Q: An arginine on one of the target's strands donates hydrogen bonds to the backbone of an antibody's light chain. The target is from the gammaproteobacterial ribosomal RNA small subunit methyltransferase E.

Its sequence: MRIPRIHHPERLIVGSQIALSDDAANHVGRVLRMTAGQHLQLFDGSNQVFDAVITEAGKKTLRLRCSVANLTIGNRRCISI

The starting antibody Fv: VH: EVQLQQSGAELVRPGALVKLSCKASGFTFTNYAMHWVKQRPEQGLELIGWINPRQGKAIYDPKFQDKASITADTSSNTAYLQLSSLTSEDTAVYYCARMGYLYFDYWGQGTTLTVSS VL: DIKMTQSPSSMSASLGESVTITCKASRDIYNFLSWYQQKPWKSPKTLIYYADQLADGVPSRFSGSGSGQDYSLTISSLESDDTATYYCLQNKDDLSTFGSGTKLELK

How should I read the trials?

A: All structures and changes in binding here come from computation, not experiment. That arginine is R65. Target residues have no prefix, while H: and L: mark the antibody's heavy and light chains, each numbered sequentially. Every trial is compared with the reference, the best design so far.

Q: The first trial makes H:N52D and H:L102M. H:N52 rests against I13, and H:L102 grazes R65. What happens?

A: Predicted binding is weaker. The aspartate still meets I13, and the methionine reaches V53. Putting a charge beside a hydrophobic side chain may be costly, but the two effects cannot be separated.

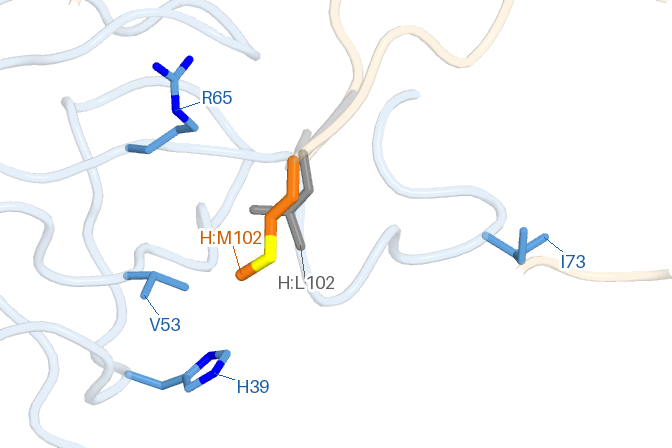
H:L102M near H39, V53 and R65, with the old side chain gray, the new one orange and target residues blue. The close-ups each come from a single predicted structure, whose polar contacts are dashed; only those that persist from model to model count as bonds in the text.

Q: What about H:Y101I with L:D94N? The tyrosine lies against V53, C66 and S67, while the aspartate hydrogen-bonds to Q17 and pairs with R63.

A: This is predicted to be very damaging, and no reliable pose emerges. Losing both a broad ring and a salt bridge could explain it.

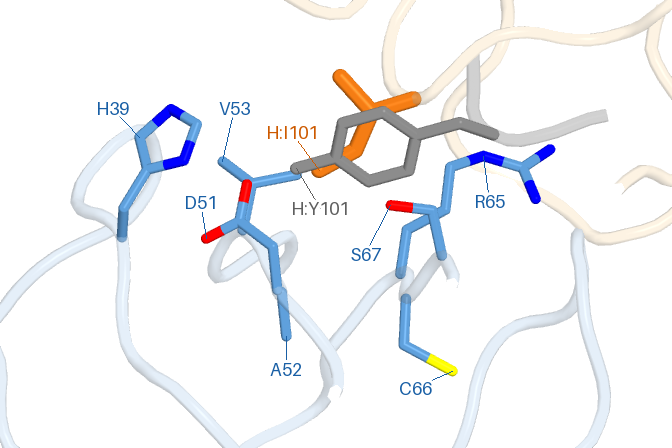
H:Y101I near V53, C66 and S67.

Q: Suppose H:Y101I comes with L:K92Y instead. That lysine hydrogen-bonds to the backbone of T55, and its own backbone bonds to Q17.

A: The pair comes out far behind in the prediction, again without a dependable pose. Suspicion falls on the shared isoleucine, though neither trial isolates it.

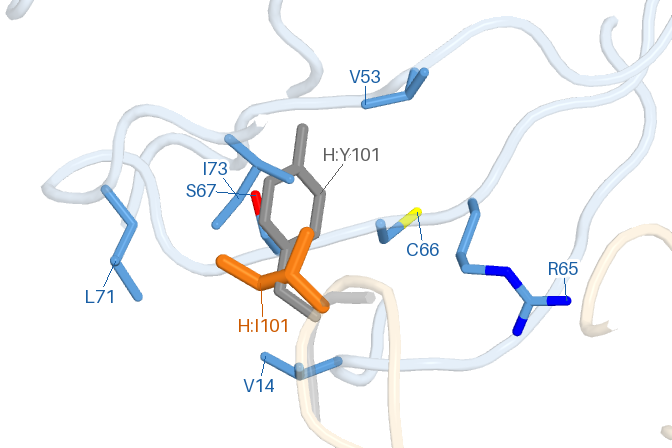
H:Y101I beside V53, R65, C66 and S67.

Q: Next are H:M99W and L:K92E. The methionine sits against G15, and the lysine has those bonds to T55 and Q17.

A: They are expected to reduce affinity. The pose is uncertain, but tryptophan may crowd the loop at G15, and glutamate could repel nearby E56.

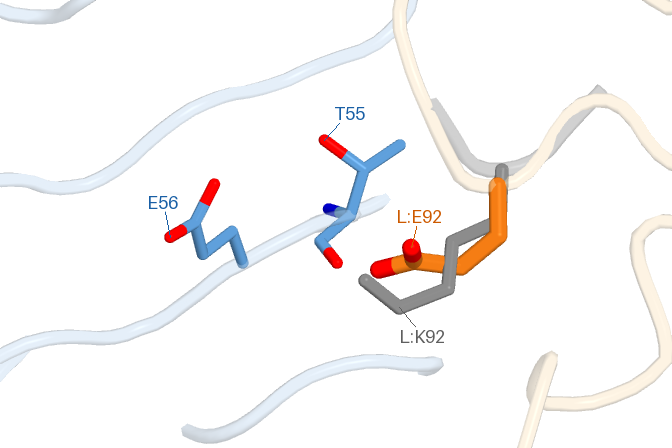
L:K92E laid onto the reference pose, near T55 and E56.

Q: How do H:Y103G and L:F32W fare? H:Y103 has no lasting target contact, whereas L:F32 covers V53, I54 and T55.

A: Predicted binding is much weaker, with no trustworthy placement. Tryptophan may be too large for that strand surface, or glycine may loosen CDR-H3.

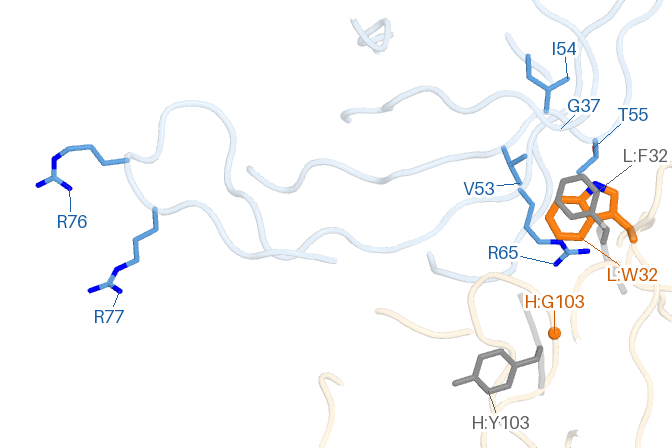
L:F32W and H:Y103G, with target residues including V53, I54 and T55.

Q: And H:Y32F with L:Q53N? The tyrosine touches V14 and V68, and the glutamine makes no persistent contact.

A: These are predicted to improve binding, and both enter the reference. Phenylalanine keeps both valine contacts, while the asparagine stays off the target. A ring without a hydroxyl plausibly suits this nonpolar patch, although the credit cannot be assigned.

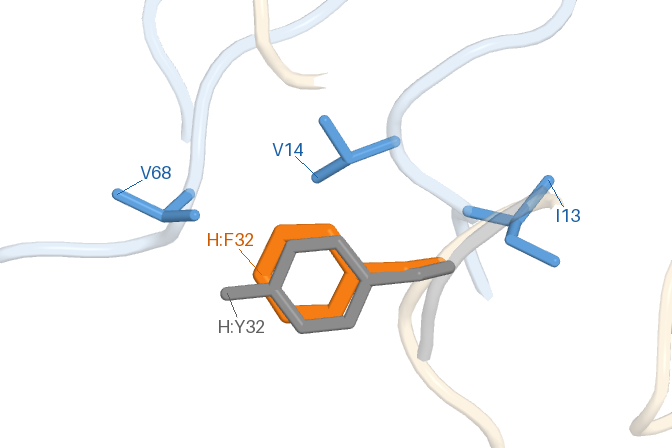
H:Y32F near I13, V14 and V68.

Q: Now take H:Y101E and H:L102P. In this reference, H:Y101 spans D51, A52, V53, R65, C66 and S67, hydrogen-bonding to the backbone of A52 and V53. H:L102 skims V53.

A: Affinity is expected to fall sharply. The glutamate touches only S67 and V68, and the proline brushes S67. L:F32 picks up R65 and L:K92 leans on T55, apparently too little to replace the ring's fit across the strands. Proline may also distort the loop.

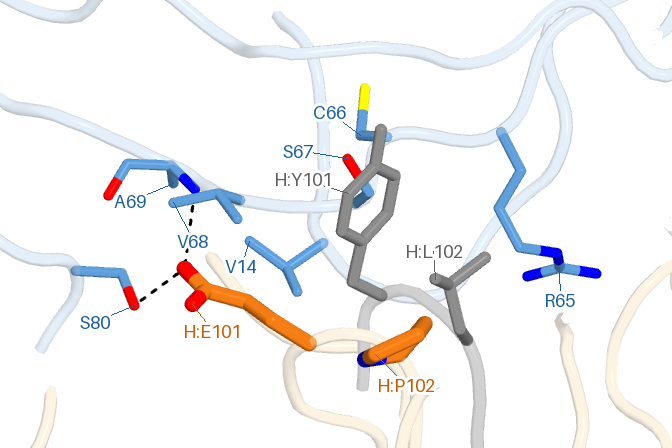
H:Y101E and H:L102P near C66, S67 and V68.

Q: What of H:Y101F with L:Y50M? H:Y101 has that same broad footprint, and L:Y50 lightly touches G37, H39 and V53.

A: The pair is predicted to be tolerated, with about the same binding, so the reference stays. Phenylalanine covers the same residues without the hydrogen bonds, and methionine makes no stable contact. This suggests that the ring matters more than its hydroxyl.

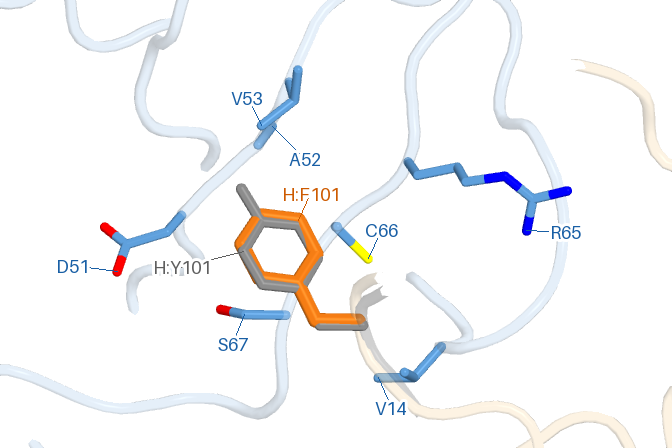
H:Y101F among D51, A52, V53, R65, C66 and S67.

Q: Consider L:N91E and L:D94L. The backbone of L:N91 bonds to R65. L:D94 lies against Q17, bonds to its backbone and forms a salt bridge with R63.

A: They are predicted to impair binding. Glutamate retains the R65 bond, but leucine merely rests on Q17. L:D93 gains a backbone bond to Q17, while H:Y101 loses its bond to A52. Giving up the aspartate's polar contacts is a likely cost.

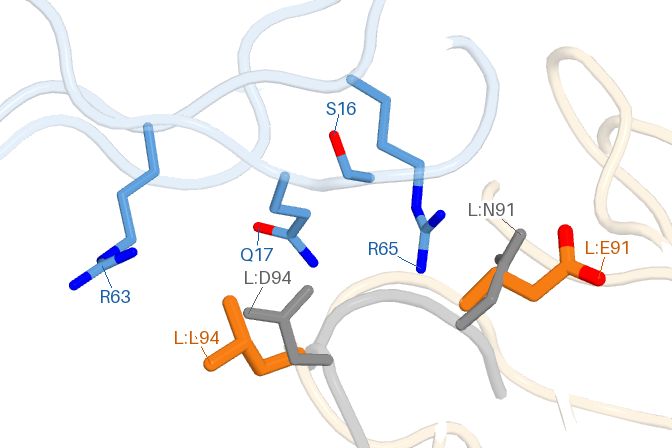
L:D94L and L:N91E near S16, Q17, R63 and R65.

Q: What if L:D94L, replacing that partner of Q17 and R63, accompanies H:M99Y at the G15 contact?

A: That design falls far behind in the prediction and cannot be placed with confidence. Glycine leaves the target's backbone close at hand, so a rigid ring may fit poorly, adding to any cost of losing the aspartate.

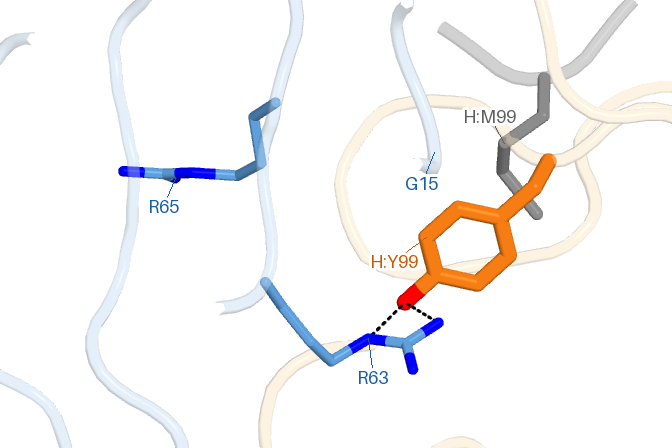
H:M99Y near G15, R63 and R65.

Q: Then come H:T28I and H:M99H. The threonine just reaches I81, and the methionine lies on G15.

A: Weaker binding is predicted. Isoleucine has no regular contact, while histidine touches G15 and R65. H:Y101 loses its R65 contact and A52 bond, and L:D94 no longer rests against Q17. The histidine may be disturbing its neighbors' fit.

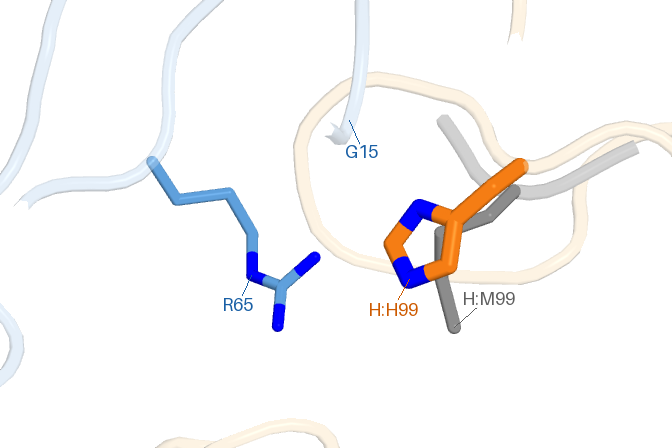
H:M99H near G15 and R65.

Q: How about L:Y30V and L:A55L? The tyrosine sits on A36, and the alanine has no consistent target contact.

A: This pair comes out ahead in the prediction and is carried forward. Valine still meets A36, and leucine remains off the target. A compact side chain seems sufficient at A36, but the contacts do not explain the gain.

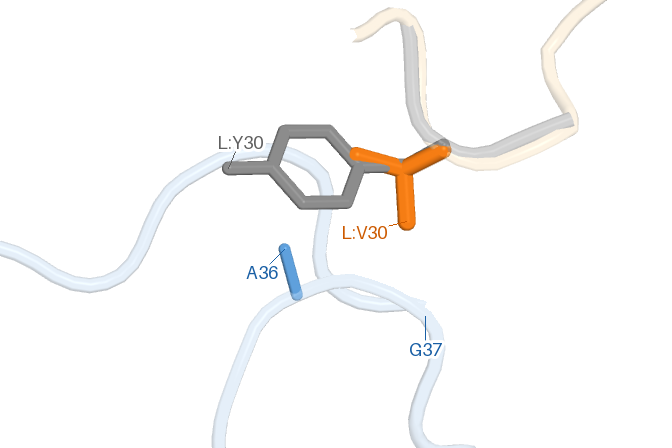
L:Y30V near A36 and G37.

Q: H:F32 touches V14 and V68, and L:F32 covers V53 through T55. What follows from H:F32M with L:F32H?

A: A large drop in affinity is expected, and the pose is unresolved. Flexible methionine and polar histidine may each match a valine-containing surface less well than phenylalanine does.

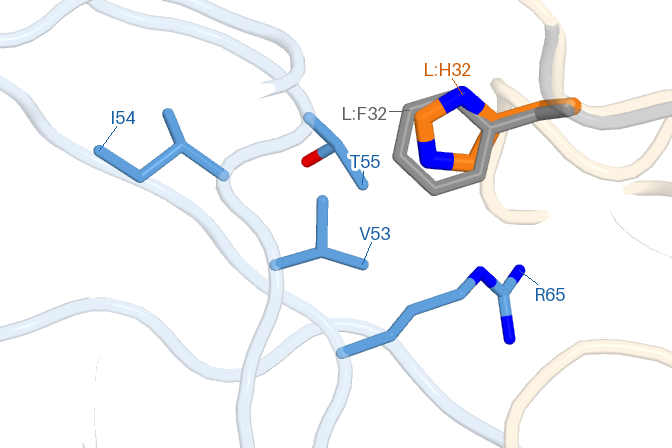
L:F32H laid onto the reference pose, near V53, I54, T55 and R65.

Q: Take H:N31L with L:D93R. Both old residues bond through their backbones, H:N31 to the backbone of V14 and L:D93 to R65.

A: The changes are predicted to be advantageous, and both join the reference. The backbone bonds survive, leucine adds contact with V14 and F50, and arginine forms a salt bridge with E56. These additions probably outweigh H:F32 leaving V68 and L:K92 losing its T55 bond, though either change could dominate.

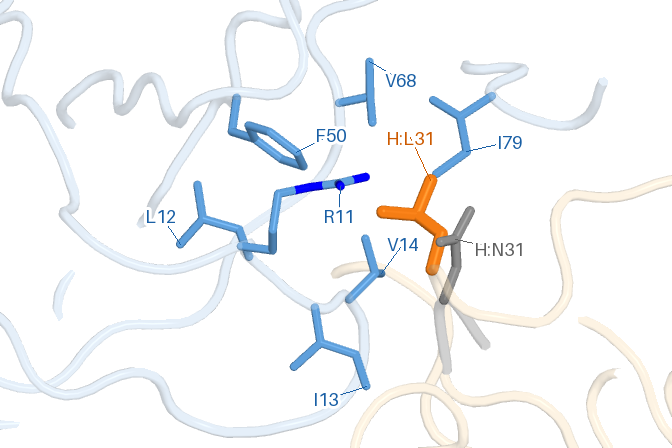
H:N31L near V14, F50 and V68.

Q: What about H:A33E and H:M99I? Both old residues touch G15, and H:A33 also bonds backbone to backbone with V14.

A: They are predicted to impair binding severely. Glutamate keeps alanine's contacts, reaches I13 and bonds to the backbone of S16, while isoleucine only grazes V14 and G15. L:D94 gains a salt bridge with R63 but loses a Q17 bond, H:W50 leaves S16, and H:Y101 leaves R65. The new side chains seem to upset a close fit around the loop.

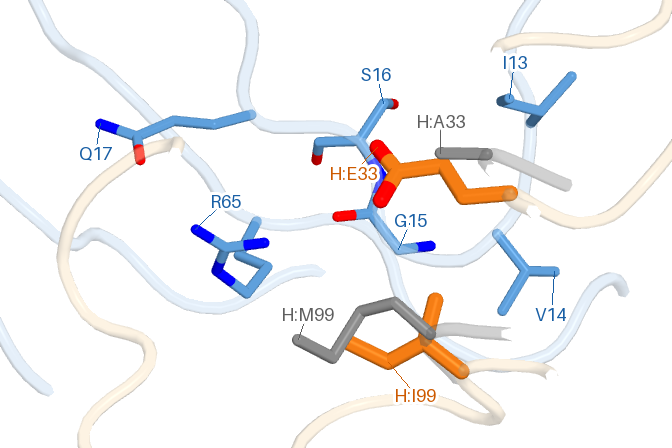
H:A33E and H:M99I near I13, V14, G15 and S16.

Q: And H:F32A with L:V30L, where phenylalanine meets V14 and valine meets A36?

A: The prediction puts them behind. The pose moves, with alanine scarcely reaching I13 and V14, and leucine only skimming A36 and T55. H:L31 also loses its side-on contact with V14. Removing the ring probably leaves that patch poorly covered.

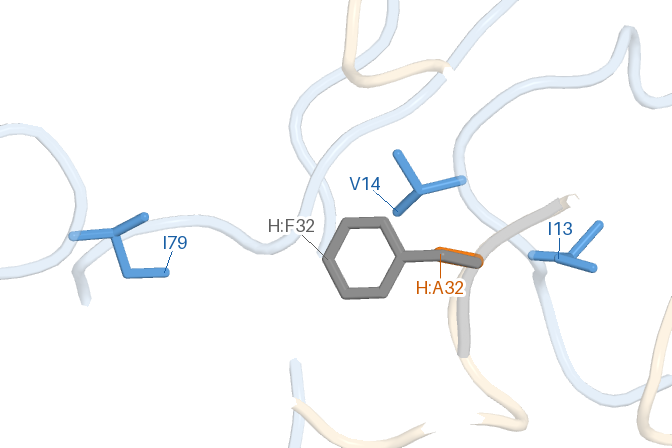
H:F32A near I13 and V14.

Q: Suppose we make H:L31G and L:F32Y. The leucine bonds to the backbone of V14 and nestles against V14 and F50, while L:F32 now touches V53 and T55.

A: Predicted binding is far weaker, and no convincing pose is found. Glycine removes a hydrophobic side chain and adds flexibility, and tyrosine's hydroxyl may be hard to accommodate. Either could be responsible.

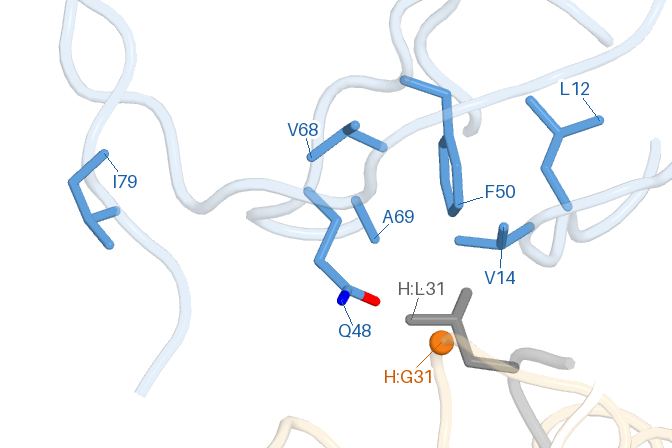
H:L31G near V14, F50 and V68.

Q: What do H:R54Y and H:Y101I do? The arginine lies against R11, despite their like charges, and bonds to the backbone of L12. H:Y101 spans D51 to V53 and R65 to S67, with bonds to A52 and V53.

A: They are expected to reduce affinity greatly. H:Y54 keeps the R11 contact and removes the like charge, but loses the L12 bond. Isoleucine touches only V53, C66 and S67, without hydrogen bonds, and H:L31 no longer packs against V14. A short, branched side chain apparently cannot cover what the ring does.

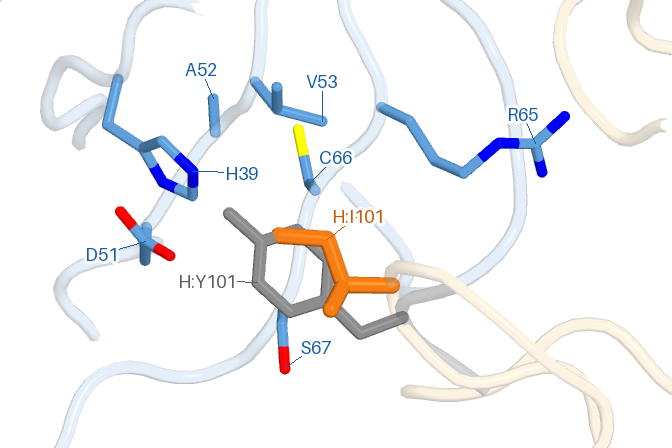
H:Y101I with D51, A52, V53, R65, C66 and S67.

Q: Which design is best overall?

A: The one carrying H:N31L, H:Y32F, L:Y30V, L:Q53N, L:A55L and L:D93R. Its predicted binding is much stronger than the start's, and its modelled interface is confident.

Its sequence: VH: EVQLQQSGAELVRPGALVKLSCKASGFTFTLFAMHWVKQRPEQGLELIGWINPRQGKAIYDPKFQDKASITADTSSNTAYLQLSSLTSEDTAVYYCARMGYLYFDYWGQGTTLTVSS VL: DIKMTQSPSSMSASLGESVTITCKASRDIVNFLSWYQQKPWKSPKTLIYYADNLLDGVPSRFSGSGSGQDYSLTISSLESDDTATYYCLQNKRDLSTFGSGTKLELK

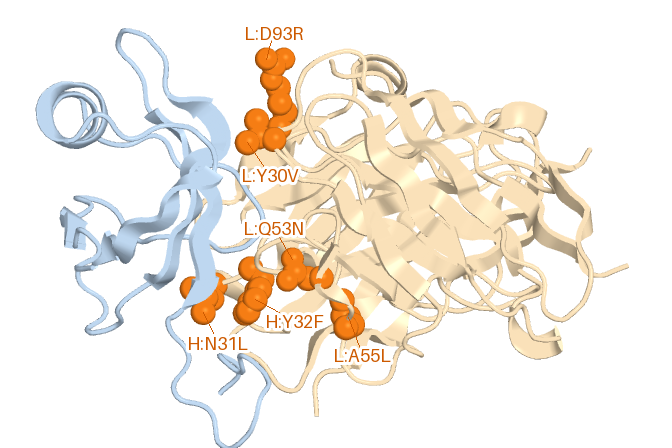
The whole final complex, with the target pale blue, the binder pale orange and side chains that differ from the start as orange spheres.

Q: So what does this target want from a binder?

A: The predictions favor an aromatic ring at H:101, tyrosine or phenylalanine, across the strands bearing V53 and C66. They favor hydrophobic cover for V14 and F50 from H:L31 and H:F32, phenylalanine at L:32 against V53 and T55, and a compact valine at L:30 by A36. Around G15, they favor keeping small H:A33 and flexible H:M99.

On the polar side, the preferred design pairs L:K92 and L:R93 with E56, and keeps L:D94 at Q17 and H:R54 at the backbone of L12. Backbone bonds tie H:31 and H:33 to V14, and L:91 and L:93 to R65.

Changes to avoid are removing the ring at H:101 or H:32, replacing L:F32, putting rings or a branched residue at H:99, and giving up the charges at L:92 or L:94. Since every trial pairs two changes, these single-position preferences remain inferences.